The target is a 1,4-alpha-glucan branching enzyme from Bacteroidota, possibly just one domain of it: METSKQTSNHQQIKQWAEERNGVPTRIKGTGNSTSDGVLRIHFPEHSNADDFEEISWDDFFETFDDKNLNFLYQDEKEDGETSTFHKFVNKD

The starting antibody Fv, with VH and VL each numbered sequentially: VH: EVQLVESGGGLVQPGGSLRLSCAASGFTFSDSEMHWVRQATGKGLEWVSGILFNGYTYYPDSVKGRFTISRENAKNSLYLQMNSLRAGDTAVYYCAREEYDDGSDSFAMDVWGQGTTVTVSS VL: DIQMTQSPSTLSASVGDRVTITCRASQSIYKFLAWYQQKPGKAPKLLIYKASILESGVPSRFSGSGSGTEFTLTISSLQPDDFATYYCKQDLFDDTFGQGTKVEIK

The predicted pose of the binder on its target:
């Protein structure tokens, strides 16, 4: 089984998300500008978009860098299926 | 049956160390997020530590640097190493499973153990 | 850090009463809030997650509502089994519990 993976590389995060049909979003009501808020990658195949506000990758990564985040992710589940598990954590 | 059973509590002097264990059964432990939550007598619940299925760990400032959460997925076991213990760490310590729903942000601690008691006293 | 504040701290009620408990977050957590019930000497039990979704096996007299910073737990007709302490917990950031609301027999 794979252990934890982390990255702050924007292209790697974008590629991981887009390979899974993920789109950059933030949780509604958590930002005070279009470039702020609680970041999520939304997977439309798994849930509806009611909780999310879609933003550009540029705005996503601006917030990601401003909040000094790392991206914690999993490529495959234990059974070998593609995983959409991810979490944003502080770089320290 | 999904079950969590804590052990390792006891009486310890200030400055001492103690290691808590939590034995899990009835679910795929390696896929779960696990937590320790404590409760002092007559007080509310306080989150103490969390660990993701992939080994990433979290702590609140109150225990950071003193407590270390860990897991052994092959043994279905969760641990809490507690060092530099203080009187304020006296509590019942629960382990809890947080349900993760892939593709959803719905998270809740749906399974709890019965707790193990830690008493820090001279 | 997110502060979670419950009110009231203690509530006295009779069997059959409608009971409402409030939880307030210091910043928006959208719908990412859970409610737990705890009886003396027992571990907490999950009642509601994502603000309003009942956990399996929880009686329908329990309901949750709210979004953003203000949330409520309602027991429509209090039963003897419902005398307990109730905690909210935010699930959006780390994990933070409210201080609890004790529901006592009047």
């Amino acid at each position: 089984m794979e252990t934890s993976k982390q990255t702050s590389n924007h292209q790697q995060i974008k590629q991981w998300a887009e390979e899974r049909n993920g789109v950059p979003t933030r949780i509604k009501g958590t930002g005070n500008s279009t470039s702020d808020g609680v970041l999520r990658i939304h997977f439309p195949e798994h849930s509806n978009a009611d909780d999310f506000e879609e933003i550009s990758w540029d705005d996503f990564f601006e917030t990601f860098d401003d909040k000094n985040l790392n991206f914690l992710y999993q490529d495959e589940k234990e059974d070998g299926e593609t995983s959409t598990f991810h979490k944003f954590v502080n770089k320290d | 049956e999904v079950q969590l059973v804590e052990s390792g509590g006891g009486l310890v002097q200030p400055g001492g160390s103690l290691r808590l264990s939590c034995a899990a059964s009835g679910f795929t432990f390696s896929d779960s997020e696990m937590h320790w939550v404590r409760q002092a007598t007559g007080k509310g619940l306080e989150w103490v530590s969390g660990i993701l299925f992939n080994g990433y760990t979290y702590y609140p400032d109150s225990v950071k640097g003193r407590f270390t959460i860990s897991r052994e997925n092959a043994k279905n076991s969760l641990y809490l190493q507690m060092n530099s213990l203080r009187a304020g760490d006296t509590a019942v310590y629960y382990c809890a499973r947080e349900e993760y729903d892939d593709g959803s942000d719905s998270f809740a601690m749906d399974v709890w153990g019965q707790g193990t008691t830690v008493t820090v006293s001279s | 850090d997110i502060q979670m504040t419950q009110s009231p701290s203690t509530l006295s009620a009779s069997v059959g009463d409608r009971v409402t408990i409030t939880c307030r977050a210091s910043q928006s957590i959208y719908k990412f809030l859970a409610w737990y019930q705890q009886k003396p000497g027992k571990a907490p039990k999950l009642l509601i997650y994502k603000a309003s979704i009942l956990e399996s096996g929880v009686p329908s007299r329990f309901s949750g509502s709210g979004s953003g910073t203000e949330f409520t737990l309602t027991i429509s007709s209090l039963q003897p089994d419902d005398f307990a302490t109730y905690y909210c917990k935010q699930d959006l950031f780390d994990d933070t519990f409210g201080q609890g609301t004790k529901v006592e027999i009047k």

All structures and effects on binding described here are computed predictions, not measurements.

What happens when VH Tyr56→Arg, VH Tyr58→Phe and VL Tyr30→Leu are made together? Tyr56 lies against the target's Leu72 and Val89, Tyr58 grazes its Lys87, and Tyr30 rests on its Ile27, Lys28 and Asp51. The combination is predicted to impair binding severely, and the starting Fv remains the working design. No reliable pose emerges. Arginine may suit that hydrophobic patch poorly, but the replacements cannot be judged separately.

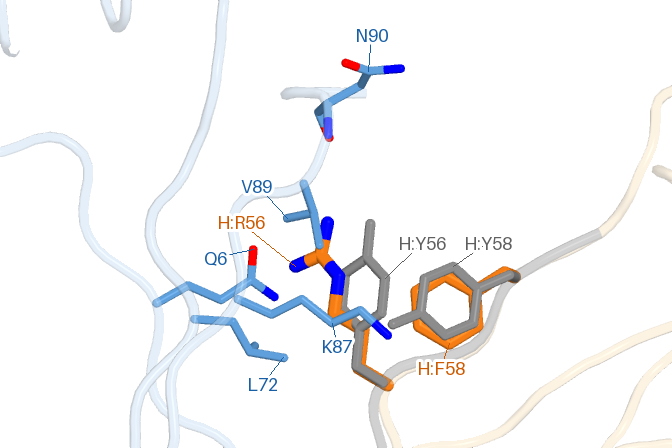
VH Tyr56→Arg and Tyr58→Phe, laid onto the earlier pose near target Leu72, Lys87 and Val89, with old side chains gray, new ones orange and target residues blue. In every panel, a dashed line is a polar contact in that particular model; only those that persist from model to model count as bonds in the text.

How does VH Tyr100→Ser fare, given that this CDR-H3 tyrosine rests on the target's Phe85? Predicted binding is essentially unchanged, and the replacement is not kept. Ser100 makes no lasting contact, while VH Ser104 picks up the target's Phe52, which may offset the loss.

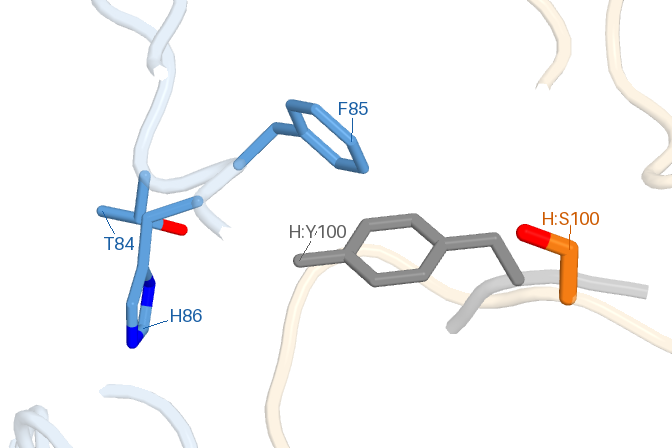
VH Tyr100→Ser beside target Thr84, Phe85 and His86.

What about VH Phe53→Glu, at a CDR-H2 ring that touches the target's Gln74 and Phe85? It is predicted to make little difference, so Phe53 stays. The glutamate loses Gln74 but still meets Phe85, and VH Asp105 gains the target's Phe52. A ring seems dispensable here.

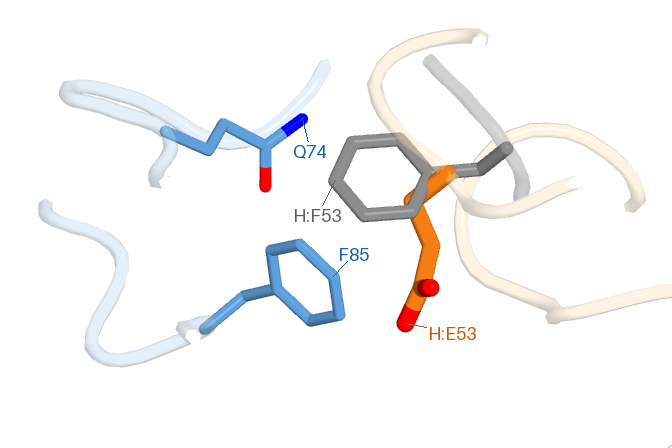
VH Phe53→Glu with target Gln74 and Phe85.

VH Asp31, in CDR-H1, has no steady partner on the target, so what does Asp31→Met do? Binding is predicted to stay about level, and the working design stands. Methionine reaches the target's Phe85, VH Ser104 meets its His86, and VL Tyr30 hydrogen-bonds to its Asp50 backbone. Why these additions bring no gain is unclear.

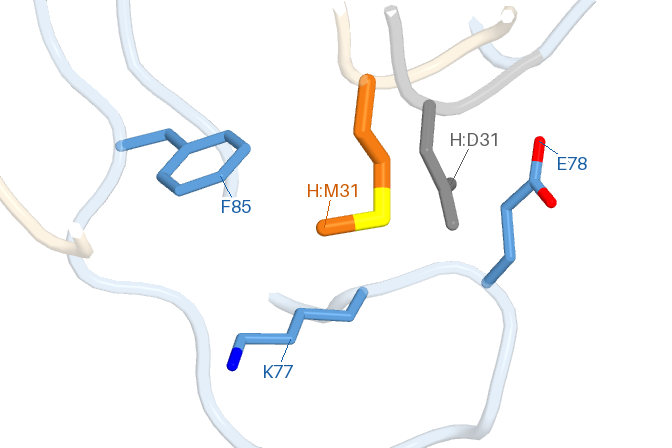
VH Asp31→Met near target Lys77, Glu78 and Phe85.

VL Phe93, in CDR-L3, sits against the target's Val38. What follows from Phe93→Val? The prediction is for much the same binding, and the replacement is set aside. Valine only brushes Val38 and the pose shifts, suggesting that the Fv can accommodate a smaller hydrophobic residue here.

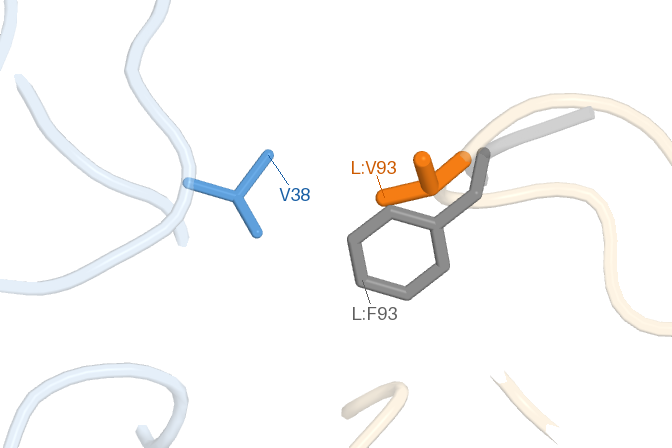
VL Phe93→Val next to target Val38.

Where does VH Tyr100→Trp lead, at the position facing the target's Phe85? It is predicted to improve binding and enters the working design. Tryptophan stays on Phe85, while VH Thr28 now meets the target's Glu78 and VH Asp31 hydrogen-bonds to its Gln74 and Glu78 backbone. Since serine here was neutral, the broader ring may help by settling neighboring CDR-H1 against the target, beyond simply covering Phe85.

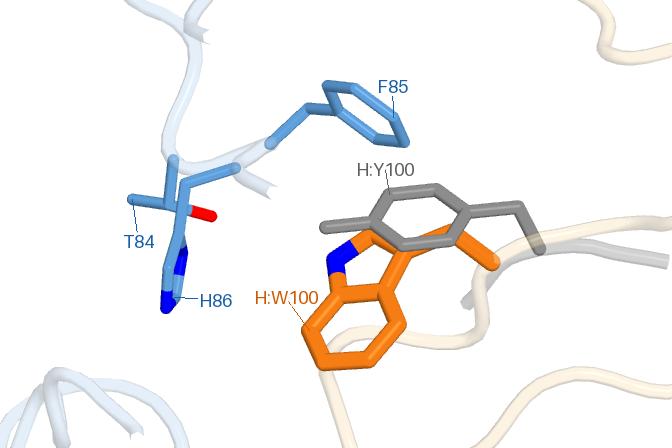
VH Tyr100→Trp beside target Thr84, Phe85 and His86.

What do VH Asp31→Gln, Tyr56→Phe and Tyr58→Thr do together? Asp31 has those hydrogen bonds and touches the target's Lys77, though it lies near the like charge of Glu78. Tyr56 covers the target's Gln6, Leu72 and Val89, and Tyr58 also meets Val89. This set is predicted to impair binding and is dropped. Gln31 only skims Lys77 and Glu78, Phe56 loses Gln6, and Thr58 falls out of contact. Any of these losses could contribute.

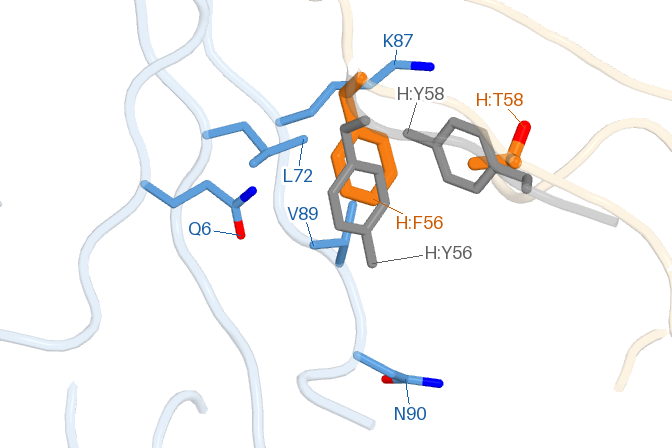
VH Tyr56→Phe and Tyr58→Thr near target Gln6, Leu72 and Val89.

How about VH Phe53→Leu, VH Asp102→Glu and VL Tyr30→Leu? On the target, Phe53 touches Ser4, Gln74 and Phe85, Asp102 hydrogen-bonds to His46 and Thr84, and Tyr30 lies along Ile27 and Lys28 while hydrogen-bonding to Asp51. The round is predicted to impair binding, so none is kept. Leu53 loses Gln74, Glu102 hydrogen-bonds only to Thr84, and Leu30 gives up Lys28 and the bond to Asp51. CDR-H2 also rearranges, with VH Asn54 displacing Tyr56 on the target's Leu72. The cost may be spread over several loops.

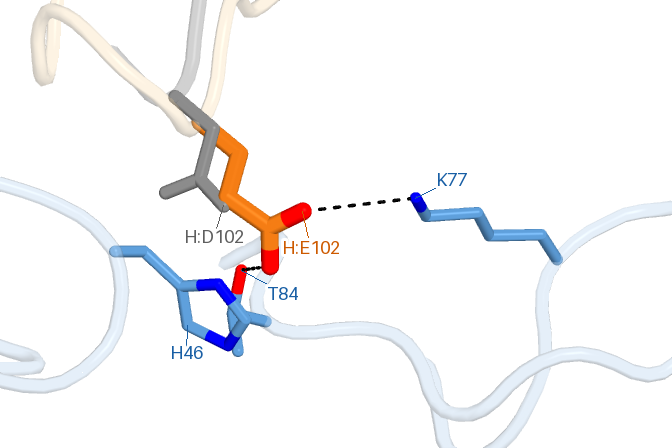
VH Asp102→Glu with target His46, Lys77 and Thr84.

What does VH Tyr56→Asp do on its own, where the ring spans the target's Gln6, Leu72 and Val89? It is predicted to impair binding greatly, and Tyr56 stays. Aspartate just grazes Gln6, and VH Asn54 moving onto Leu72 does not compensate. A short, charged side chain probably cannot cover this hydrophobic strand surface, which fits the result with arginine in the first round.

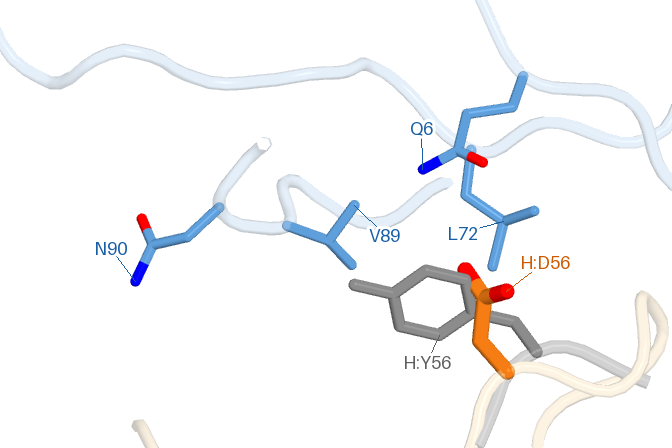
VH Tyr56→Asp facing target Gln6, Leu72 and Val89.

What comes of VH Ser30→Arg, Glu98→Asp and Asp105→Ser? Ser30 hydrogen-bonds to the target's Glu78, and Glu98 brushes its Lys87. Asp105 hydrogen-bonds to the target's Ser47 and touches Phe52, close to the like-charged Asp51. Together they are predicted to impair binding and are discarded. Arg30 forms a salt bridge with Glu78 and Ser105 keeps Ser47, but Phe52 is lost, Asp98 touches nothing steadily, and VH Asp102 leaves the target's His46. A looser CDR-H3 may outweigh the new charge pair.

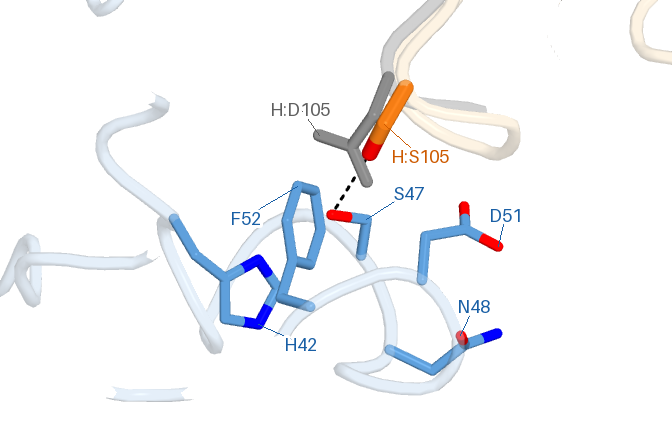
VH Asp105→Ser near target Ser47, Asp51 and Phe52.

Where do VH Asp102→Thr, VL Ser28→Gly and VL Leu92→Tyr take the design? Asp102 bonds to the target's His46 and Thr84, Ser28 to its Gly29 backbone, and Leu92 rests on its Val38. They are predicted to impair binding sharply, leaving the working design as it was. Thr102 touches His46 without hydrogen bonding, Gly28 loses contact, and Tyr92 keeps Val38 while VL Phe93 loses it. The larger ring may crowd its neighbor, though its effect is not isolated.

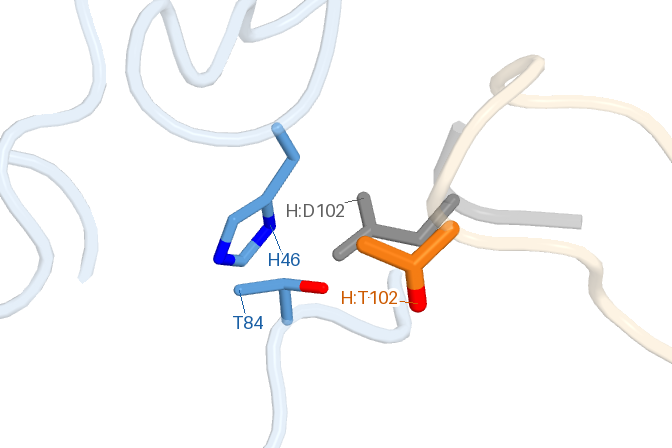
VH Asp102→Thr with target His46 and Thr84.

What if VH Ser30→Leu and Asp102→Ser are paired, where the old residues hydrogen-bond to the target's Glu78 and to its His46 and Thr84, respectively? No appreciable change in binding is predicted, and neither is adopted. Leu30 leans on Glu78, while Ser102 only skims the target's His46 and Ser47. Unless leucine compensates, Asp102's hydrogen bonds seem expendable, so their loss alone hardly explains the previous round.

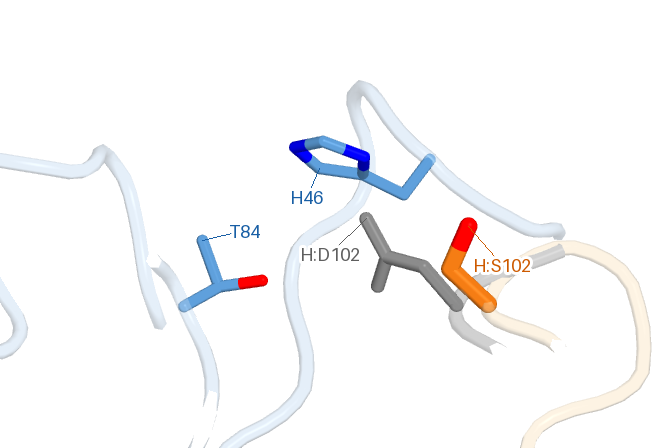
VH Asp102→Ser with target His46 and Thr84.

How does CDR-L1 respond to VL Tyr30→Asp and Phe32→Lys? Both rings lie on the target's Ile27, and Tyr30 also contacts its Lys28 and Asp51. The pair is predicted to impair binding drastically and is not retained. No dependable pose is found. Plausibly, charged groups cover Ile27 poorly, and the new aspartate is repelled by Asp51.

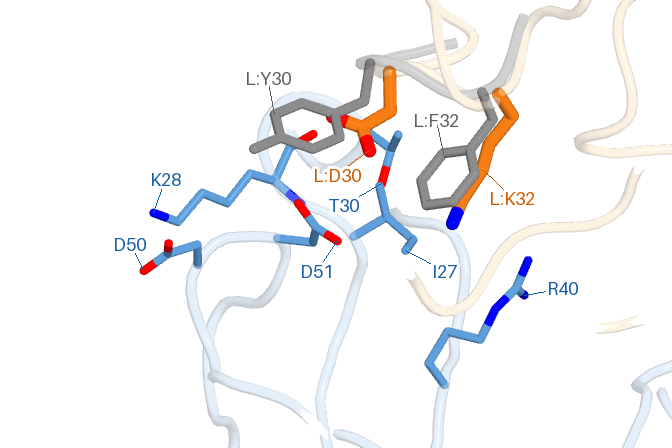
VL Tyr30→Asp and Phe32→Lys, laid onto the earlier pose near target Ile27, Lys28 and Asp51.

What results from VH Leu52→Tyr with Asp102→Glu? Leu52 touches the target's Leu72, and Asp102 bonds to its His46 and Thr84. This pair is predicted to improve binding, and both join the working design. Tyr52 extends from Leu72 to the target's Lys87, which now forms a salt bridge with VH Glu98, and VH Asn54 hydrogen-bonds to the target's Lys5 backbone. Glu102 preserves the aspartate's bonds. Fuller coverage around Lys87 may be the benefit, but the credit cannot be divided, and Glu102 fared differently with other partners.

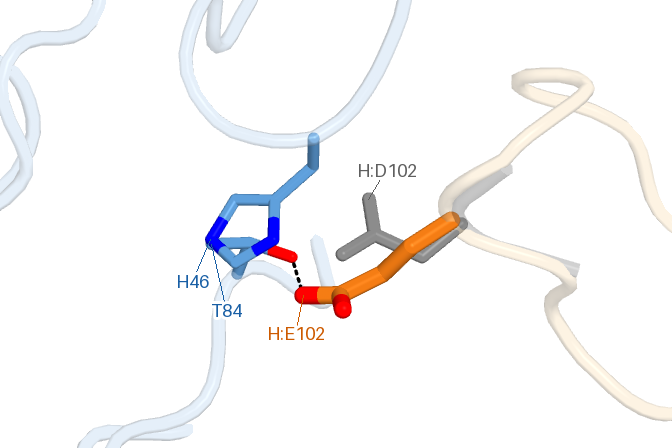
VH Asp102→Glu with target His46 and Thr84.

What do VH Tyr52→Met and Ser104→Lys change, when Tyr52 covers the target's Leu72 and Lys87 and Ser104 grazes its Asp51? Predicted binding holds about steady, so the working design continues. Met52 keeps Leu72 and trades Lys87 for the target's Phe85, suggesting that another large side chain can serve. Lys104 remains at the fringe of Asp51, forming no salt bridge.

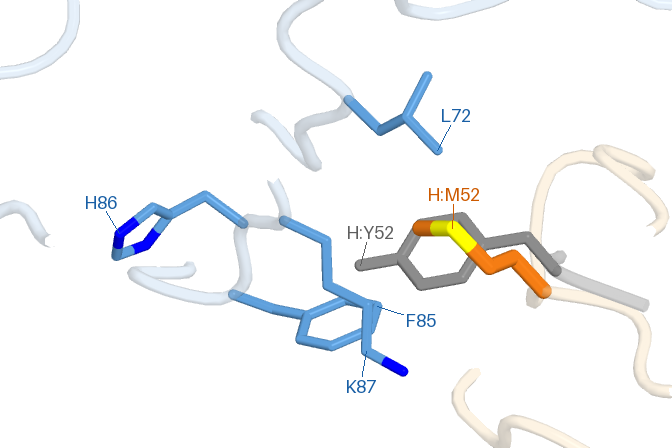
VH Tyr52→Met among target Leu72, Phe85 and Lys87.

What happens with VH Asp31→Ser, VL Tyr30→Ala and VL Lys31→Ser? Asp31 bonds to the target's Gln74 and Glu78 backbone, near Glu78's negative charge. Tyr30 lies on the target's Ile27 and Lys28 and bonds to its Asp50 backbone and Asp51, while Lys31 has no steady partner. The three are predicted to improve binding and are carried forward. VH Ser31 only brushes Glu78, Ala30 touches Asp51, and VL Ser31 hydrogen-bonds to Asp51 through both backbone and side chain. VH Glu102 gains a salt bridge to the target's Lys77, although VH Ser30 and Asn54 lose hydrogen bonds. Relief of charge repulsion and a closer fit around Asp51 may both contribute.

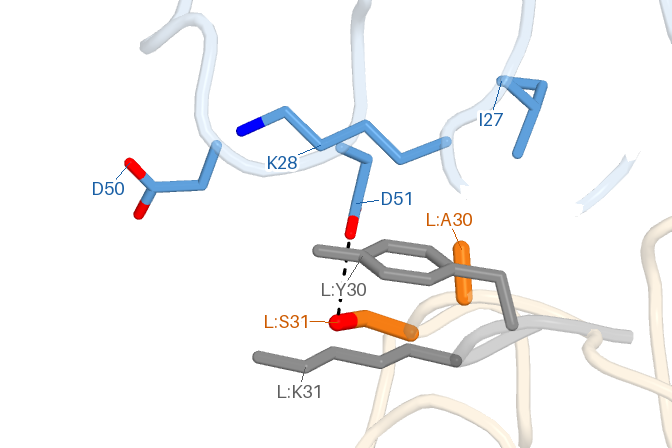
VL Tyr30→Ala and Lys31→Ser near target Ile27, Lys28, Asp50 and Asp51.

How do VH Glu98→Asp, Gly103→Ser and Asp105→Tyr fare? Glu98 pairs with the target's Lys87, Gly103 grazes its His46 and Ser47, and Asp105 hydrogen-bonds to its Arg40 and Ser47 while touching Phe52. They are predicted to impair binding heavily and are left out. Asp98 loses the salt bridge, and Ser103 remains peripheral. Tyr105 spreads over the target's Arg40, Phe43, Phe52 and His86, but VH Trp100 leaves its Phe85 and VL Phe32 leaves Arg40. The bulky ring may displace established contacts, and the shorter acid may not reach Lys87.

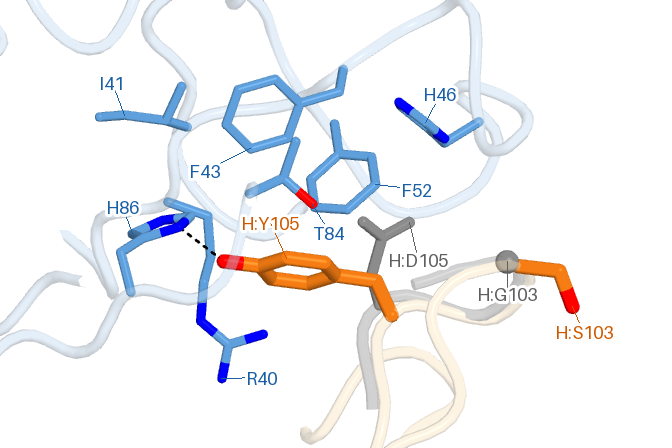
VH Asp105→Tyr and Gly103→Ser near target Arg40, His46, Phe52 and His86.

Which design comes out best overall? It carries VH Asp31→Ser, Leu52→Tyr, Tyr100→Trp and Asp102→Glu, with VL Tyr30→Ala and Lys31→Ser. It is predicted to bind far better than the start, with moderate confidence in the modelled interface.

Its sequence is: VH: EVQLVESGGGLVQPGGSLRLSCAASGFTFSSSEMHWVRQATGKGLEWVSGIYFNGYTYYPDSVKGRFTISRENAKNSLYLQMNSLRAGDTAVYYCAREEWDEGSDSFAMDVWGQGTTVTVSS VL: DIQMTQSPSTLSASVGDRVTITCRASQSIASFLAWYQQKPGKAPKLLIYKASILESGVPSRFSGSGSGTEFTLTISSLQPDDFATYYCKQDLFDDTFGQGTKVEIK

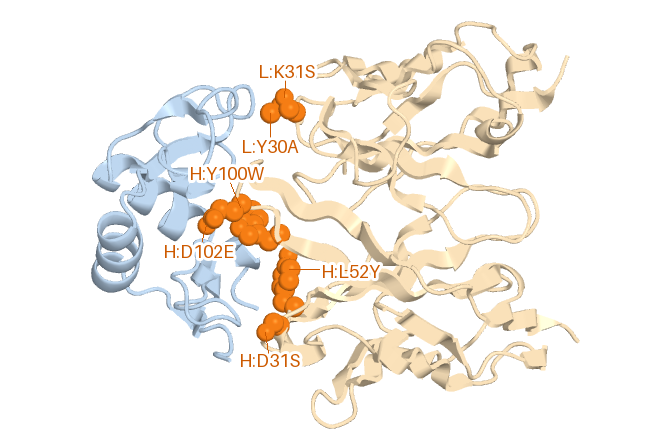
The whole final complex, with the target pale blue, the binder pale orange and side chains that differ from the start as orange spheres.

So what does this target want from a binder? The predictions favor large side chains over its Leu72, Phe85, Lys87 and Val89: tyrosine at VH 56, tryptophan at VH 100, and tyrosine or methionine at VH 52. Beside them, they favor glutamates at VH 98 and 102, which reach the target's Lys87 and Lys77, and Asp105 against its Arg40, Ser47 and Phe52. Around the target's acidic Asp51 and Glu78, the best model has small neutral residues at VL 30, VL 31 and VH 31, while VL Phe32 and Leu92 provide hydrophobic cover for Ile27 and Val38.

The clearest thing the predictions disfavor is a charge in place of VH Tyr56. Less certainly, because these came in combinations, they argue against charges at VL 30 and 32, a shorter acid at VH 98, and tyrosine at VH 105 or VL 92.